The target is a lipocalin-like domain-containing protein from Bacteroidota.

Target sequence: MKQRNTFFSLLIMLLFFSCSNDDNSVRESDRSQALLGQWEYESIVSDRAVDLNGDKNSNIDLFNTQELSQCVKDNITTYTEIGPSDKPEYSVTENNLACDDNNPFSFVEEDFWSLTDNNSTISFENREPFRIIDLTKNKLTVESDDMFEGLEYIVTITYKRK

Starting nanobody, numbered sequentially along the chain: QVKLQESGGGLVQPGESLTLSCAVSVRISNLPFMGWYRQAPGKQREMVASISNIGRTKYLDSVKGRFTVSRDNTKNTVKLQMNSLKPEDTAIYYCNAKDVGAYIEFDYWGQGTQVTVSS

In silico complex, binder last:
């Protein structure tokens, strides 16, 4: 009785999954999809000192100072692909702290958005555009032109994904 | 400085109509949230109607179907059409604008216009 020795070479493929938690920039062509969802403020910084709350102290850090109230700082920003108006919608809504307890409607701002300038800019129908500095899976950094009491400044806003 | 000026208030009979208008000193396309509040004697100020940049509206339940808010960004005006007025609609009506962007919330108020609905 001859035994048939069939050698199956079992190639054990060791899959080294490098679980990189590096939050890498998405490709420009992927930005419209990556933008979708909900975002929280992480930082808000001006390129010059401003006094937004009128306390006569000007700051460039608008987030970790008294320049903005806590009810603004906890607001949620949402980008949708198709909103109730059948268009891409941008919205800012109140979170746990309402700035106006007499407002039963809970929204703060709404607009329609699109990516322009080779997906480098979030353009809106009504508000000033956001220039995308960086967009990762979990972070969005934008610049916007702004003005307060005749003082022009550039604000840099960093969001974290909710 | 954003300035809001209401007009169109007055004395009317129940069931009549009024149109309130709010003239705004800056381009209202830069004011993403505008609306109307009212305050009756001895009561807290309450939101009556709001309108966003994209034309989405919300109303106090007691005025739904009777009141219509609109904005005209080219004329820098916000209007409140008030139909089927009732005595309980008697109040000072205030135009409100919120100068909100991604990170700033700041309220502007008009001086108010009286609406009186007699019985």
């Amino acid at each position: 009785m001859k035994q048939r020795n069939t050698f199956f070479s079992l190639l054990i493929m060791l899959l080294f999954f490098s679980c990189s938690n590096d939050d890498n920039s998405v490709r420009e062509s992927d930005r419209s999809q990556a933008l979708l969802g909900q975002w929280e403020y992480e930082s808000i910084v001006s390129d010059r000192a401003v006094d937004l709350n009128g306390d006569k102290n000007s700051n460039i850090d608008l987030f970790n100072t008294q320049e903005l109230s806590q009810c603004v700082k906890d607001n949620i920003t949402t980008y949708t692909e198709i909103g109730p108006s059948d268009k891409p919608e941008y919205s800012v809504t109140e979170n746990n702290l309402a700035c106006d307890d007499n407002n039963p409607f809970s929204f703060v701002e709404e607009d329609f958005w699109s990516l322009t300038d080779n997906n480098s800019t979030i353009s809106f129908e009504n508000r000033e555009p956001f220039r995308i500095i960086d967009l990762t899976k979990n972070k969005l950094t934008v610049e916007s032109d702004d003005m307060f009491e005749g003082l022009e400044y550039i604000v840099t806003i960093t969001y974290k994904r909710k | 400085q954003v300035k809001l000026q209401e007009s169109g208030g007055g004395l009317v009979q129940p069931g009549e109509s009024l149109t309130l208008s709010c003239a705004v000193s800056v381009r209202i396309s830069n004011l993403p949230f505008m609306g109307w509040y009212r305050q009756a004697p001895g009561k807290q100020r309450e939101m009556v109607a709001s309108i966003s940049n994209i034309g989405r509206t919300k109303y106090l339940d007691s005025v739904k179907g009777r009141f219509t808010v609109s904005r005209d960004n080219t004329k820098n005006t916000v209007k409140l059409q008030m139909n089927s007025l009732k005595p309980e609609d008697t109040a000072i009506y205030y135009c409100n604008a919120k100068d909100v962007g991604a990170y700033i919330e700041f309220d502007y108020w008009g001086q108010g216009t009286q609406v009186t609905v007699s019985s």

All structures here are computer models, and every statement about binding is a prediction drawn from them, not a measurement.

## Design 1: Ile104 to Val

The starting nanobody is the first template, the design that a variant is built on and compared with. Its Ile104, in CDR3, rests against the target's Leu52 and is changed to Val.

Predicted binding is essentially unchanged. The shorter side chain only grazes target Leu52 and Leu68, which suggests that the extra carbon of Ile contributes little. The template stays.

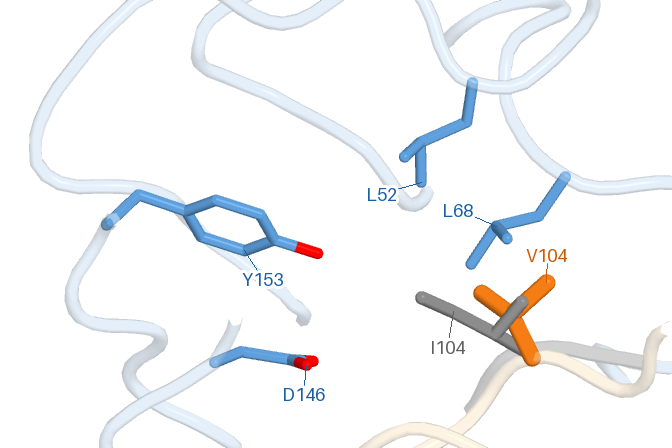
Ile104 to Val near target Leu52 and Leu68, with the old side chain in gray, the new one in orange and target residues in blue. Throughout, dashed lines are the polar contacts of just the one model drawn; the text counts only contacts that most of the models share.

## Design 2: Asn53 to Gln, Lys58 to Tyr, Ala102 to Ser

In CDR2, Asn53 touches target Asn126, and Lys58 lies against target Phe105 and Phe107. In CDR3, Ala102 contacts target Phe130 and hydrogen-bonds through its backbone to target Tyr41. They become Gln, Tyr and Ser, respectively.

This design comes out far ahead in the prediction and becomes the template. Gln53 still touches Asn126. Tyr58 keeps the phenylalanine contacts, plausibly a better match for a ring than for a charged chain, and adds a hydrogen bond to target Glu110. Ser102 hydrogen-bonds to target Tyr153 and the backbone of target Met147. Because the mutations arrive together, this design cannot divide the credit among them.

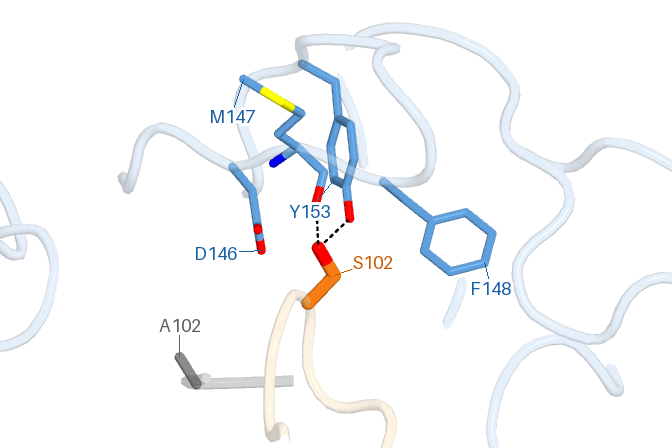
Ala102 to Ser near target Met147 and Tyr153, with the old binder laid onto the new pose.

## Design 3: Gly101 to Glu

Gly101 in CDR3, which only brushes target Asp146, is replaced with Glu.

The prediction hardly moves, and the template is kept. Glu101 meets target Phe148 and hydrogen-bonds to the backbone of target Glu149. Meanwhile, the binder's Met47 loses its contacts with target Asn102 and Asn103, so gains and losses may cancel.

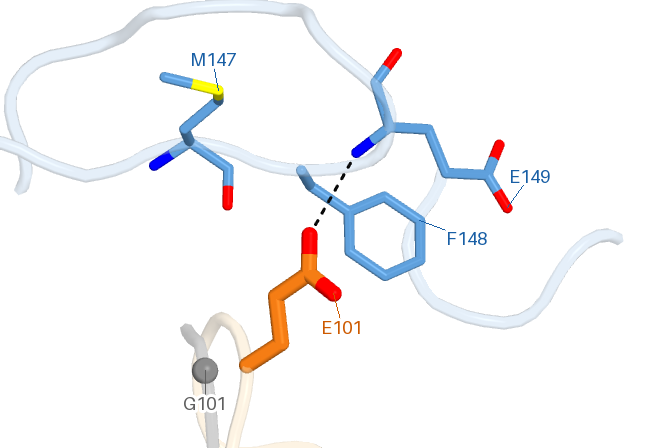
Gly101 to Glu beside target Met147, Phe148 and Glu149.

## Design 4: Arg56 to Asp

Arg56 in CDR2 forms salt bridges with target Glu89 and Glu110, hydrogen-bonds to target Ser85 and touches target Pro84. Mutation to Asp reverses its charge.

Predicted binding is weaker, so the mutation is dropped. Asp56 contacts target Phe107 but sits close to the negative Glu110, and the nanobody shifts on the target. Trading attraction for repulsion at this acidic patch is the likely cause.

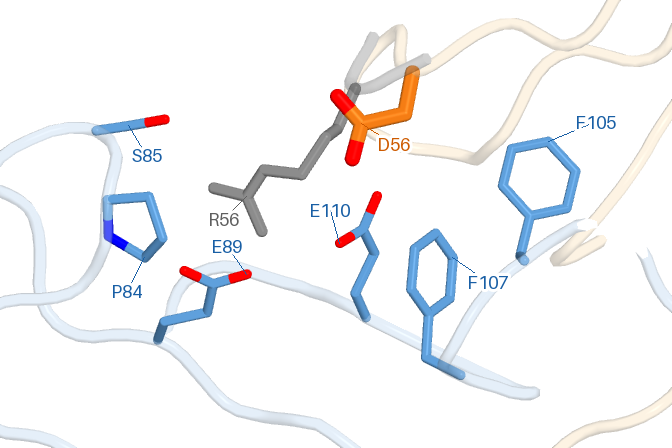
Arg56 to Asp, shown with target Ser85, Glu89, Phe107 and Glu110.

## Design 5: Ile104 to Tyr

Ile104, still leaning on target Leu52, now becomes the larger, aromatic Tyr.

The design comes out ahead in the prediction and is the new template. Tyr104 keeps Leu52, reaches target Phe148 and hydrogen-bonds to the backbone of target Met147. The binder's Gly101 also gains a backbone hydrogen bond to target Arg127. A long ring with a polar tip seems to span a space that neither Ile nor Val fills.

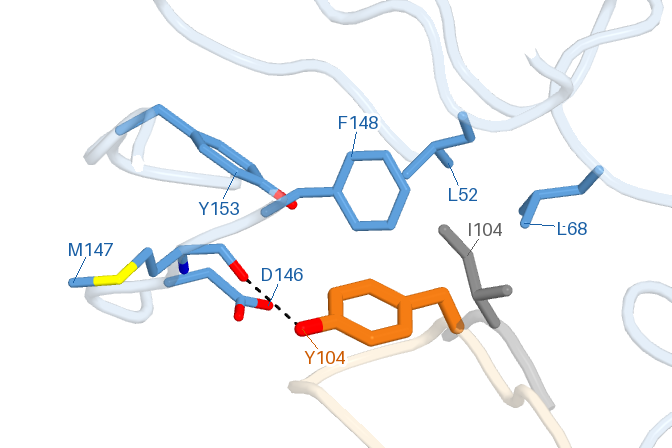
Ile104 to Tyr among target Leu52, Met147 and Phe148.

## Design 6: Gly101 to Glu

The mutation from design 3 is applied to the new template, where the backbone of Gly101 bonds to target Arg127.

This time predicted binding is much weaker, and the template stands. Glu101 makes only glancing contact with target Met147, the pose shifts, and the binder's Ser102 leaves target Phe130. With Tyr104 present, the loop may adopt a shape that accommodates Glu poorly. A mutation tolerated on one template needs testing again on the next.

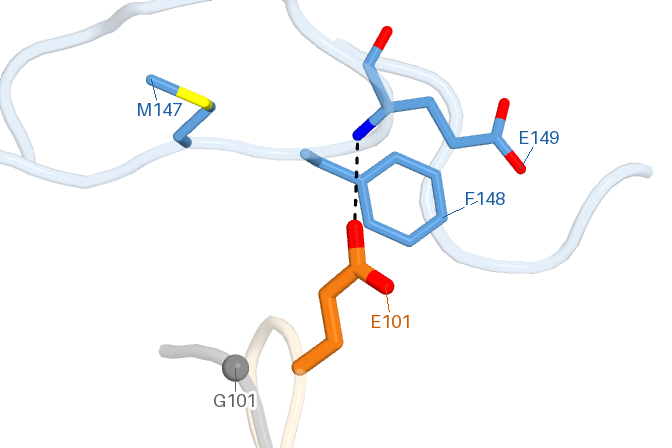
Gly101 to Glu near target Met147, Phe148 and Glu149, with the old binder laid onto the new pose.

## Design 7: Ser102 to Arg

In this template, Ser102 touches target Phe130 and hydrogen-bonds to target Ser144 and Asp146. It is mutated to Arg.

The variant falls behind in the prediction and is set aside. Arg102 forms a salt bridge with Asp146, but it also presses against the positive target Arg127, whose bond to the binder's Gly101 disappears. A small polar residue probably suits this site of mixed charge better.

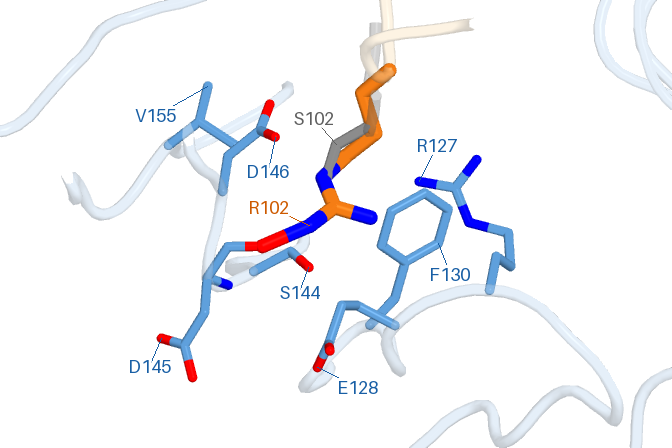
Ser102 to Arg, shown with target Arg127, Phe130, Ser144 and Asp146.

## Design 8: Ile54 to Lys

Ile54 in CDR2 lies along a target strand, against Glu110, Asp111 and Phe112. Lys takes its place.

Predicted binding is far weaker, and the mutation is discarded. The complex cannot be modeled reliably, so there are no new contacts to interpret. Although the acidic neighbors might seem to invite a positive charge, the site may depend on the compact, nonpolar shape of Ile.

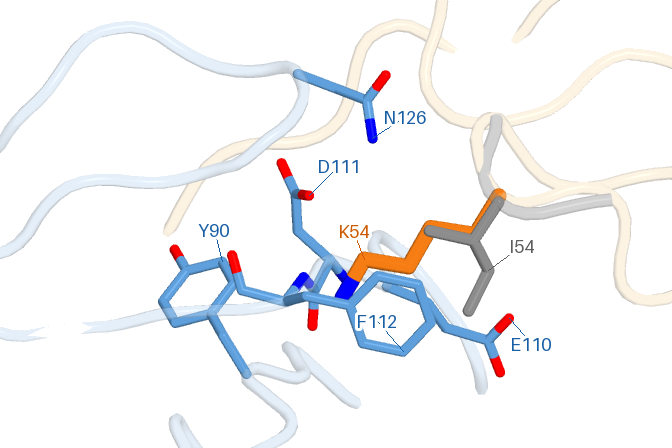
Ile54 to Lys near target Glu110, Asp111 and Phe112, with the variant laid onto the template's pose.

## Design 9: Arg56 to Gly, Tyr103 to Ile, Phe106 to Tyr

Arg56, the partner of target Glu89 and Glu110, becomes Gly. Tyr103 in CDR3 becomes Ile; it sits among target Tyr41, Ile44, Leu52, Leu62, Leu68 and Val155 and hydrogen-bonds to target Tyr153. Phe106, which touches target Phe148, becomes Tyr.

The combination comes out far behind in the prediction, leaving the template in place. Gly56 has no side chain for salt bridges, Ile103 reaches only Ile44, Leu68 and Ile157 of the target's hydrophobic pocket, and Tyr106 finds no lasting partner. Any of these losses could contribute.

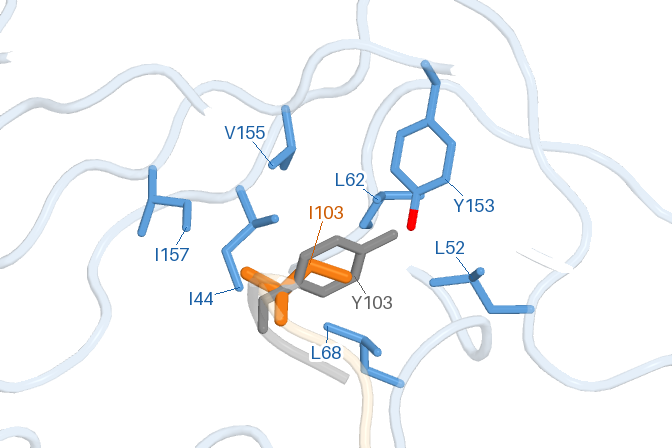
Tyr103 to Ile, shown with target Ile44, Leu52, Leu62, Leu68, Tyr153, Val155 and Ile157.

## Design 10: Gln53 to Arg

Gln53 in CDR2, which rests on target Asn126, is changed to Arg.

Predicted binding is much weaker, and Gln is retained. Arg53 gains salt bridges to target Glu109 and Asp111, but it also lies against target Arg127, and the binder's Gly101 and Ser102 lose their holds on Arg127 and Phe130. As in design 7, a positive charge beside Arg127 may disturb more than its salt bridges repay.

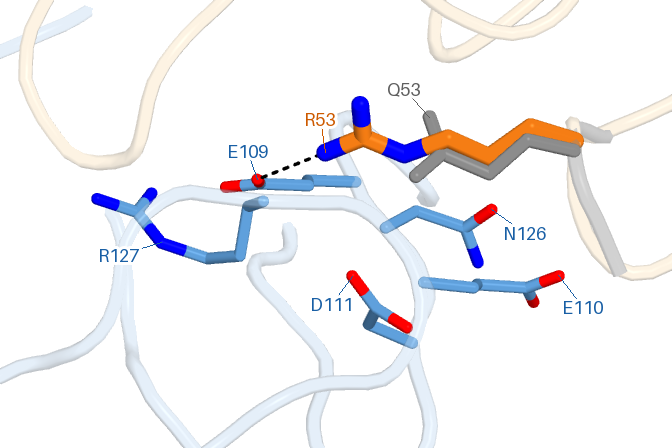
Gln53 to Arg near target Glu109, Asp111, Asn126 and Arg127.

## Design 11: Val100 to Arg

Val100 in CDR3 makes a nonpolar contact with target Val108. It too is mutated to Arg.

Predicted binding is stronger, and this design takes over as the template. Arg100 forms a salt bridge with target Glu109, hydrogen-bonds to target Tyr41 and lies against target Val92. From this position, the long side chain apparently reaches an acidic partner without costing contacts elsewhere.

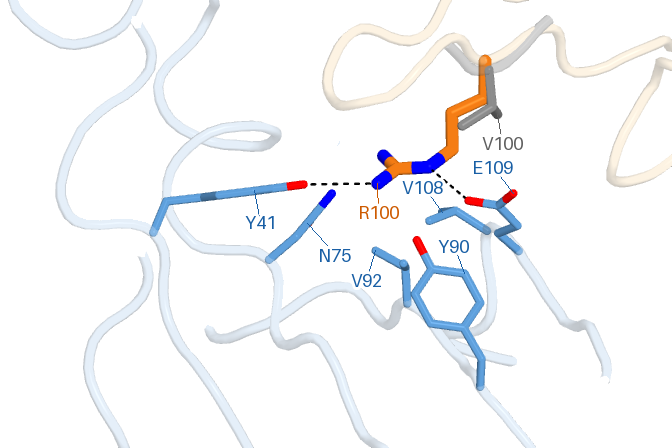
Val100 to Arg among target Tyr41, Val92, Val108 and Glu109.

## Design 12: Pro32 to Leu

Pro32 in CDR1 sits against target Glu109, now also the partner of the binder's Arg100. It becomes Leu.

The prediction puts this design behind the template, which is kept. Leu32 still touches Glu109, but Arg100 loses its contacts with target Tyr41 and Val92. The compact proline may leave Arg100 the room it needs.

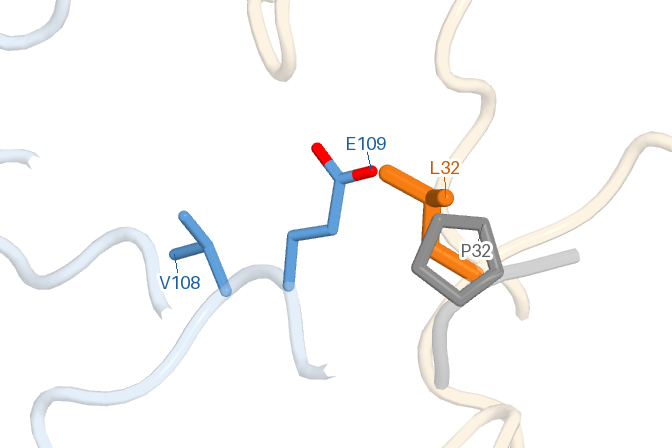
Pro32 to Leu beside target Val108 and Glu109.

## Design 13: Tyr104 to Val

Tyr104, which contacts target Leu52 and Phe148 and bonds to the Met147 backbone, is shortened to Val.

Predicted binding is weaker, so Tyr stays. Val104 has no consistent contact with the target, and the binder's Gly101 and Ser102 again let go of target Arg127 and Phe130. This mirrors design 5 and suggests that Tyr104 also helps position its loop.

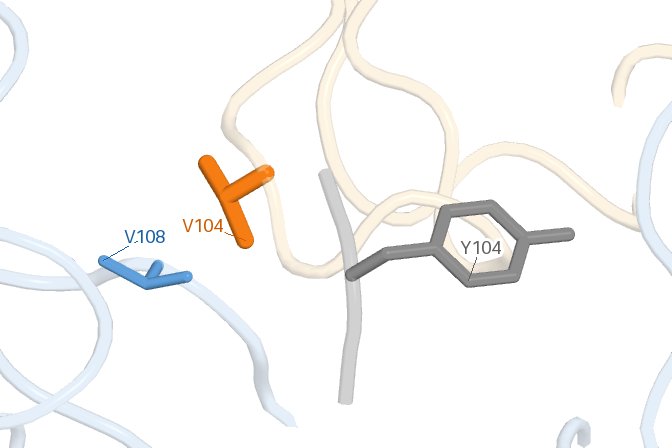
Tyr104 to Val, shown with target Val108 and the old binder laid onto the new pose.

## Design 14: Pro32 to Leu, Gly101 to Glu, Tyr104 to Val

The mutations of designs 12, 6 and 13 are combined. They replace Pro32 at target Glu109, Gly101 at target Arg127, and Tyr104 at target Leu52, Met147 and Phe148.

The design comes out about level in the prediction and does not displace the template. Leu32 only skims the target, Val104 touches Leu52 and Phe148, and Glu101 meets Phe148 and the target's Glu149 backbone, as in design 3. Glu101 may fit when residue 104 is smaller than Tyr, although the contacts do not fully explain the result. The predicted effects of single mutations evidently need not add up.

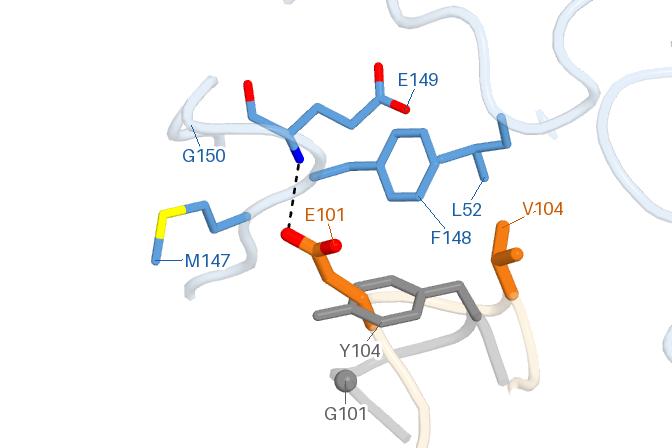
Tyr104 to Val and Gly101 to Glu near target Leu52, Phe148 and Glu149, with the old binder laid onto the new pose.

## Design 15: Pro32 to Leu, Arg56 to Thr, Gly101 to Glu

Pro32 and Gly101, at target Glu109 and Arg127, again become Leu and Glu, while Tyr104 remains. Arg56, paired with target Glu89 and Glu110, becomes Thr.

This variant lands far behind in the prediction and is not carried forward. No dependable binding arrangement emerges. Thr cannot form salt bridges, and Glu101 again shares the loop with Tyr104, but the cause cannot be pinned on one mutation.

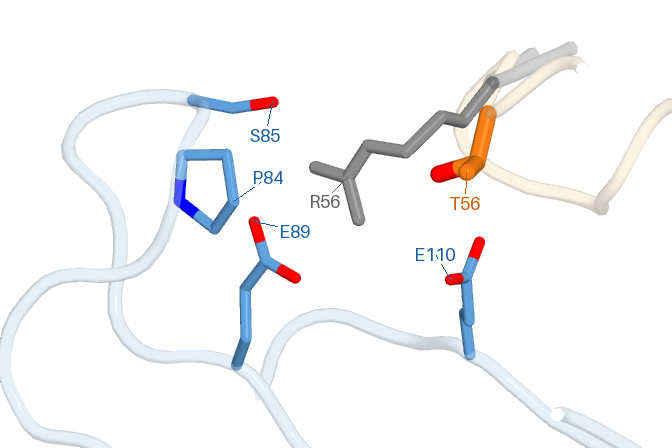
Arg56 to Thr near target Pro84, Ser85, Glu89 and Glu110, with the variant laid onto the template's pose.

## Design 16: Tyr58 to Phe

Tyr58 in CDR2 lies against target Phe105 and Phe107 and hydrogen-bonds to target Glu110. Mutation to Phe removes only its hydroxyl.

Predicted binding is much weaker, and the template holds. Phe58 keeps the aromatic contacts but loses Glu110, and the binder's Arg56 slips away from target Pro84 and Ser85. The hydroxyl probably helps organize this polar patch, which suggests that Tyr58 contributed to the gain in design 2.

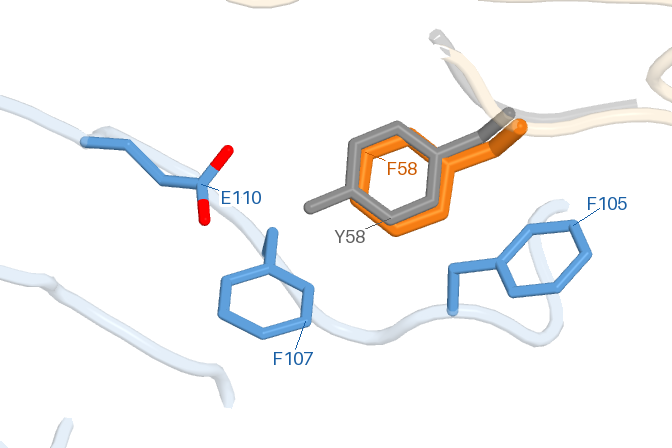
Tyr58 to Phe, shown with target Phe105, Phe107 and Glu110.

## What the predictions favor

Design 11 is the best overall, with a confidently modeled interface and far stronger predicted binding than the starting nanobody. It carries Asn53 to Gln, Lys58 to Tyr, Val100 to Arg, Ala102 to Ser and Ile104 to Tyr.

Final sequence: QVKLQESGGGLVQPGESLTLSCAVSVRISNLPFMGWYRQAPGKQREMVASISQIGRTYYLDSVKGRFTVSRDNTKNTVKLQMNSLKPEDTAIYYCNAKDRGSYYEFDYWGQGTQVTVSS

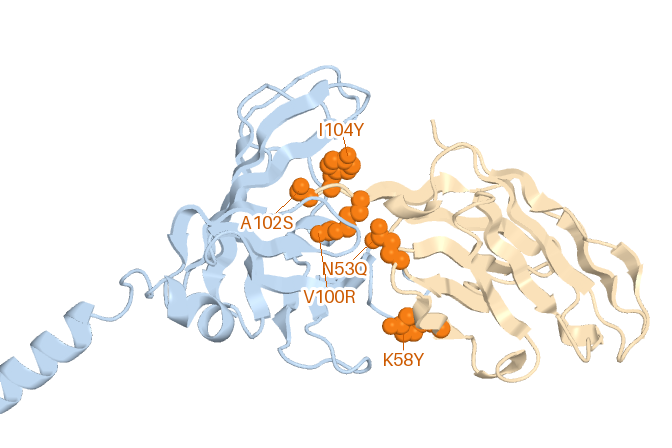
The final complex, with the target in pale blue, the binder in pale orange and the side chains that differ from the start as orange spheres.

In CDR2, the predictions favor nonpolar Ile54 against target Phe112, positive Arg56 between target Glu89 and Glu110, and Tyr58, whose ring meets the target's phenylalanines while its hydroxyl reaches Glu110. The framework's Tyr37 and Met47, never mutated here, hold the target loop from Asp100 to Phe105.

In CDR3, they favor Arg100 paired with target Glu109, small polar Ser102, and Tyr104 spanning target Leu52 and Phe148. Tyr103 fills the hydrophobic pocket and looks worth keeping, though it was never changed alone. In this setting, the binder's Pro32 and Gly101 are best left as they are.

The predictions argue against removing the positive charge at binder position 56, placing Lys at 54, dropping the hydroxyl at 58, or pairing Glu101 with Tyr104. They also disfavor Arg at 53 or 102, next to target Arg127. On this acidic target, a new salt bridge appears to help only when it leaves the surrounding contacts intact.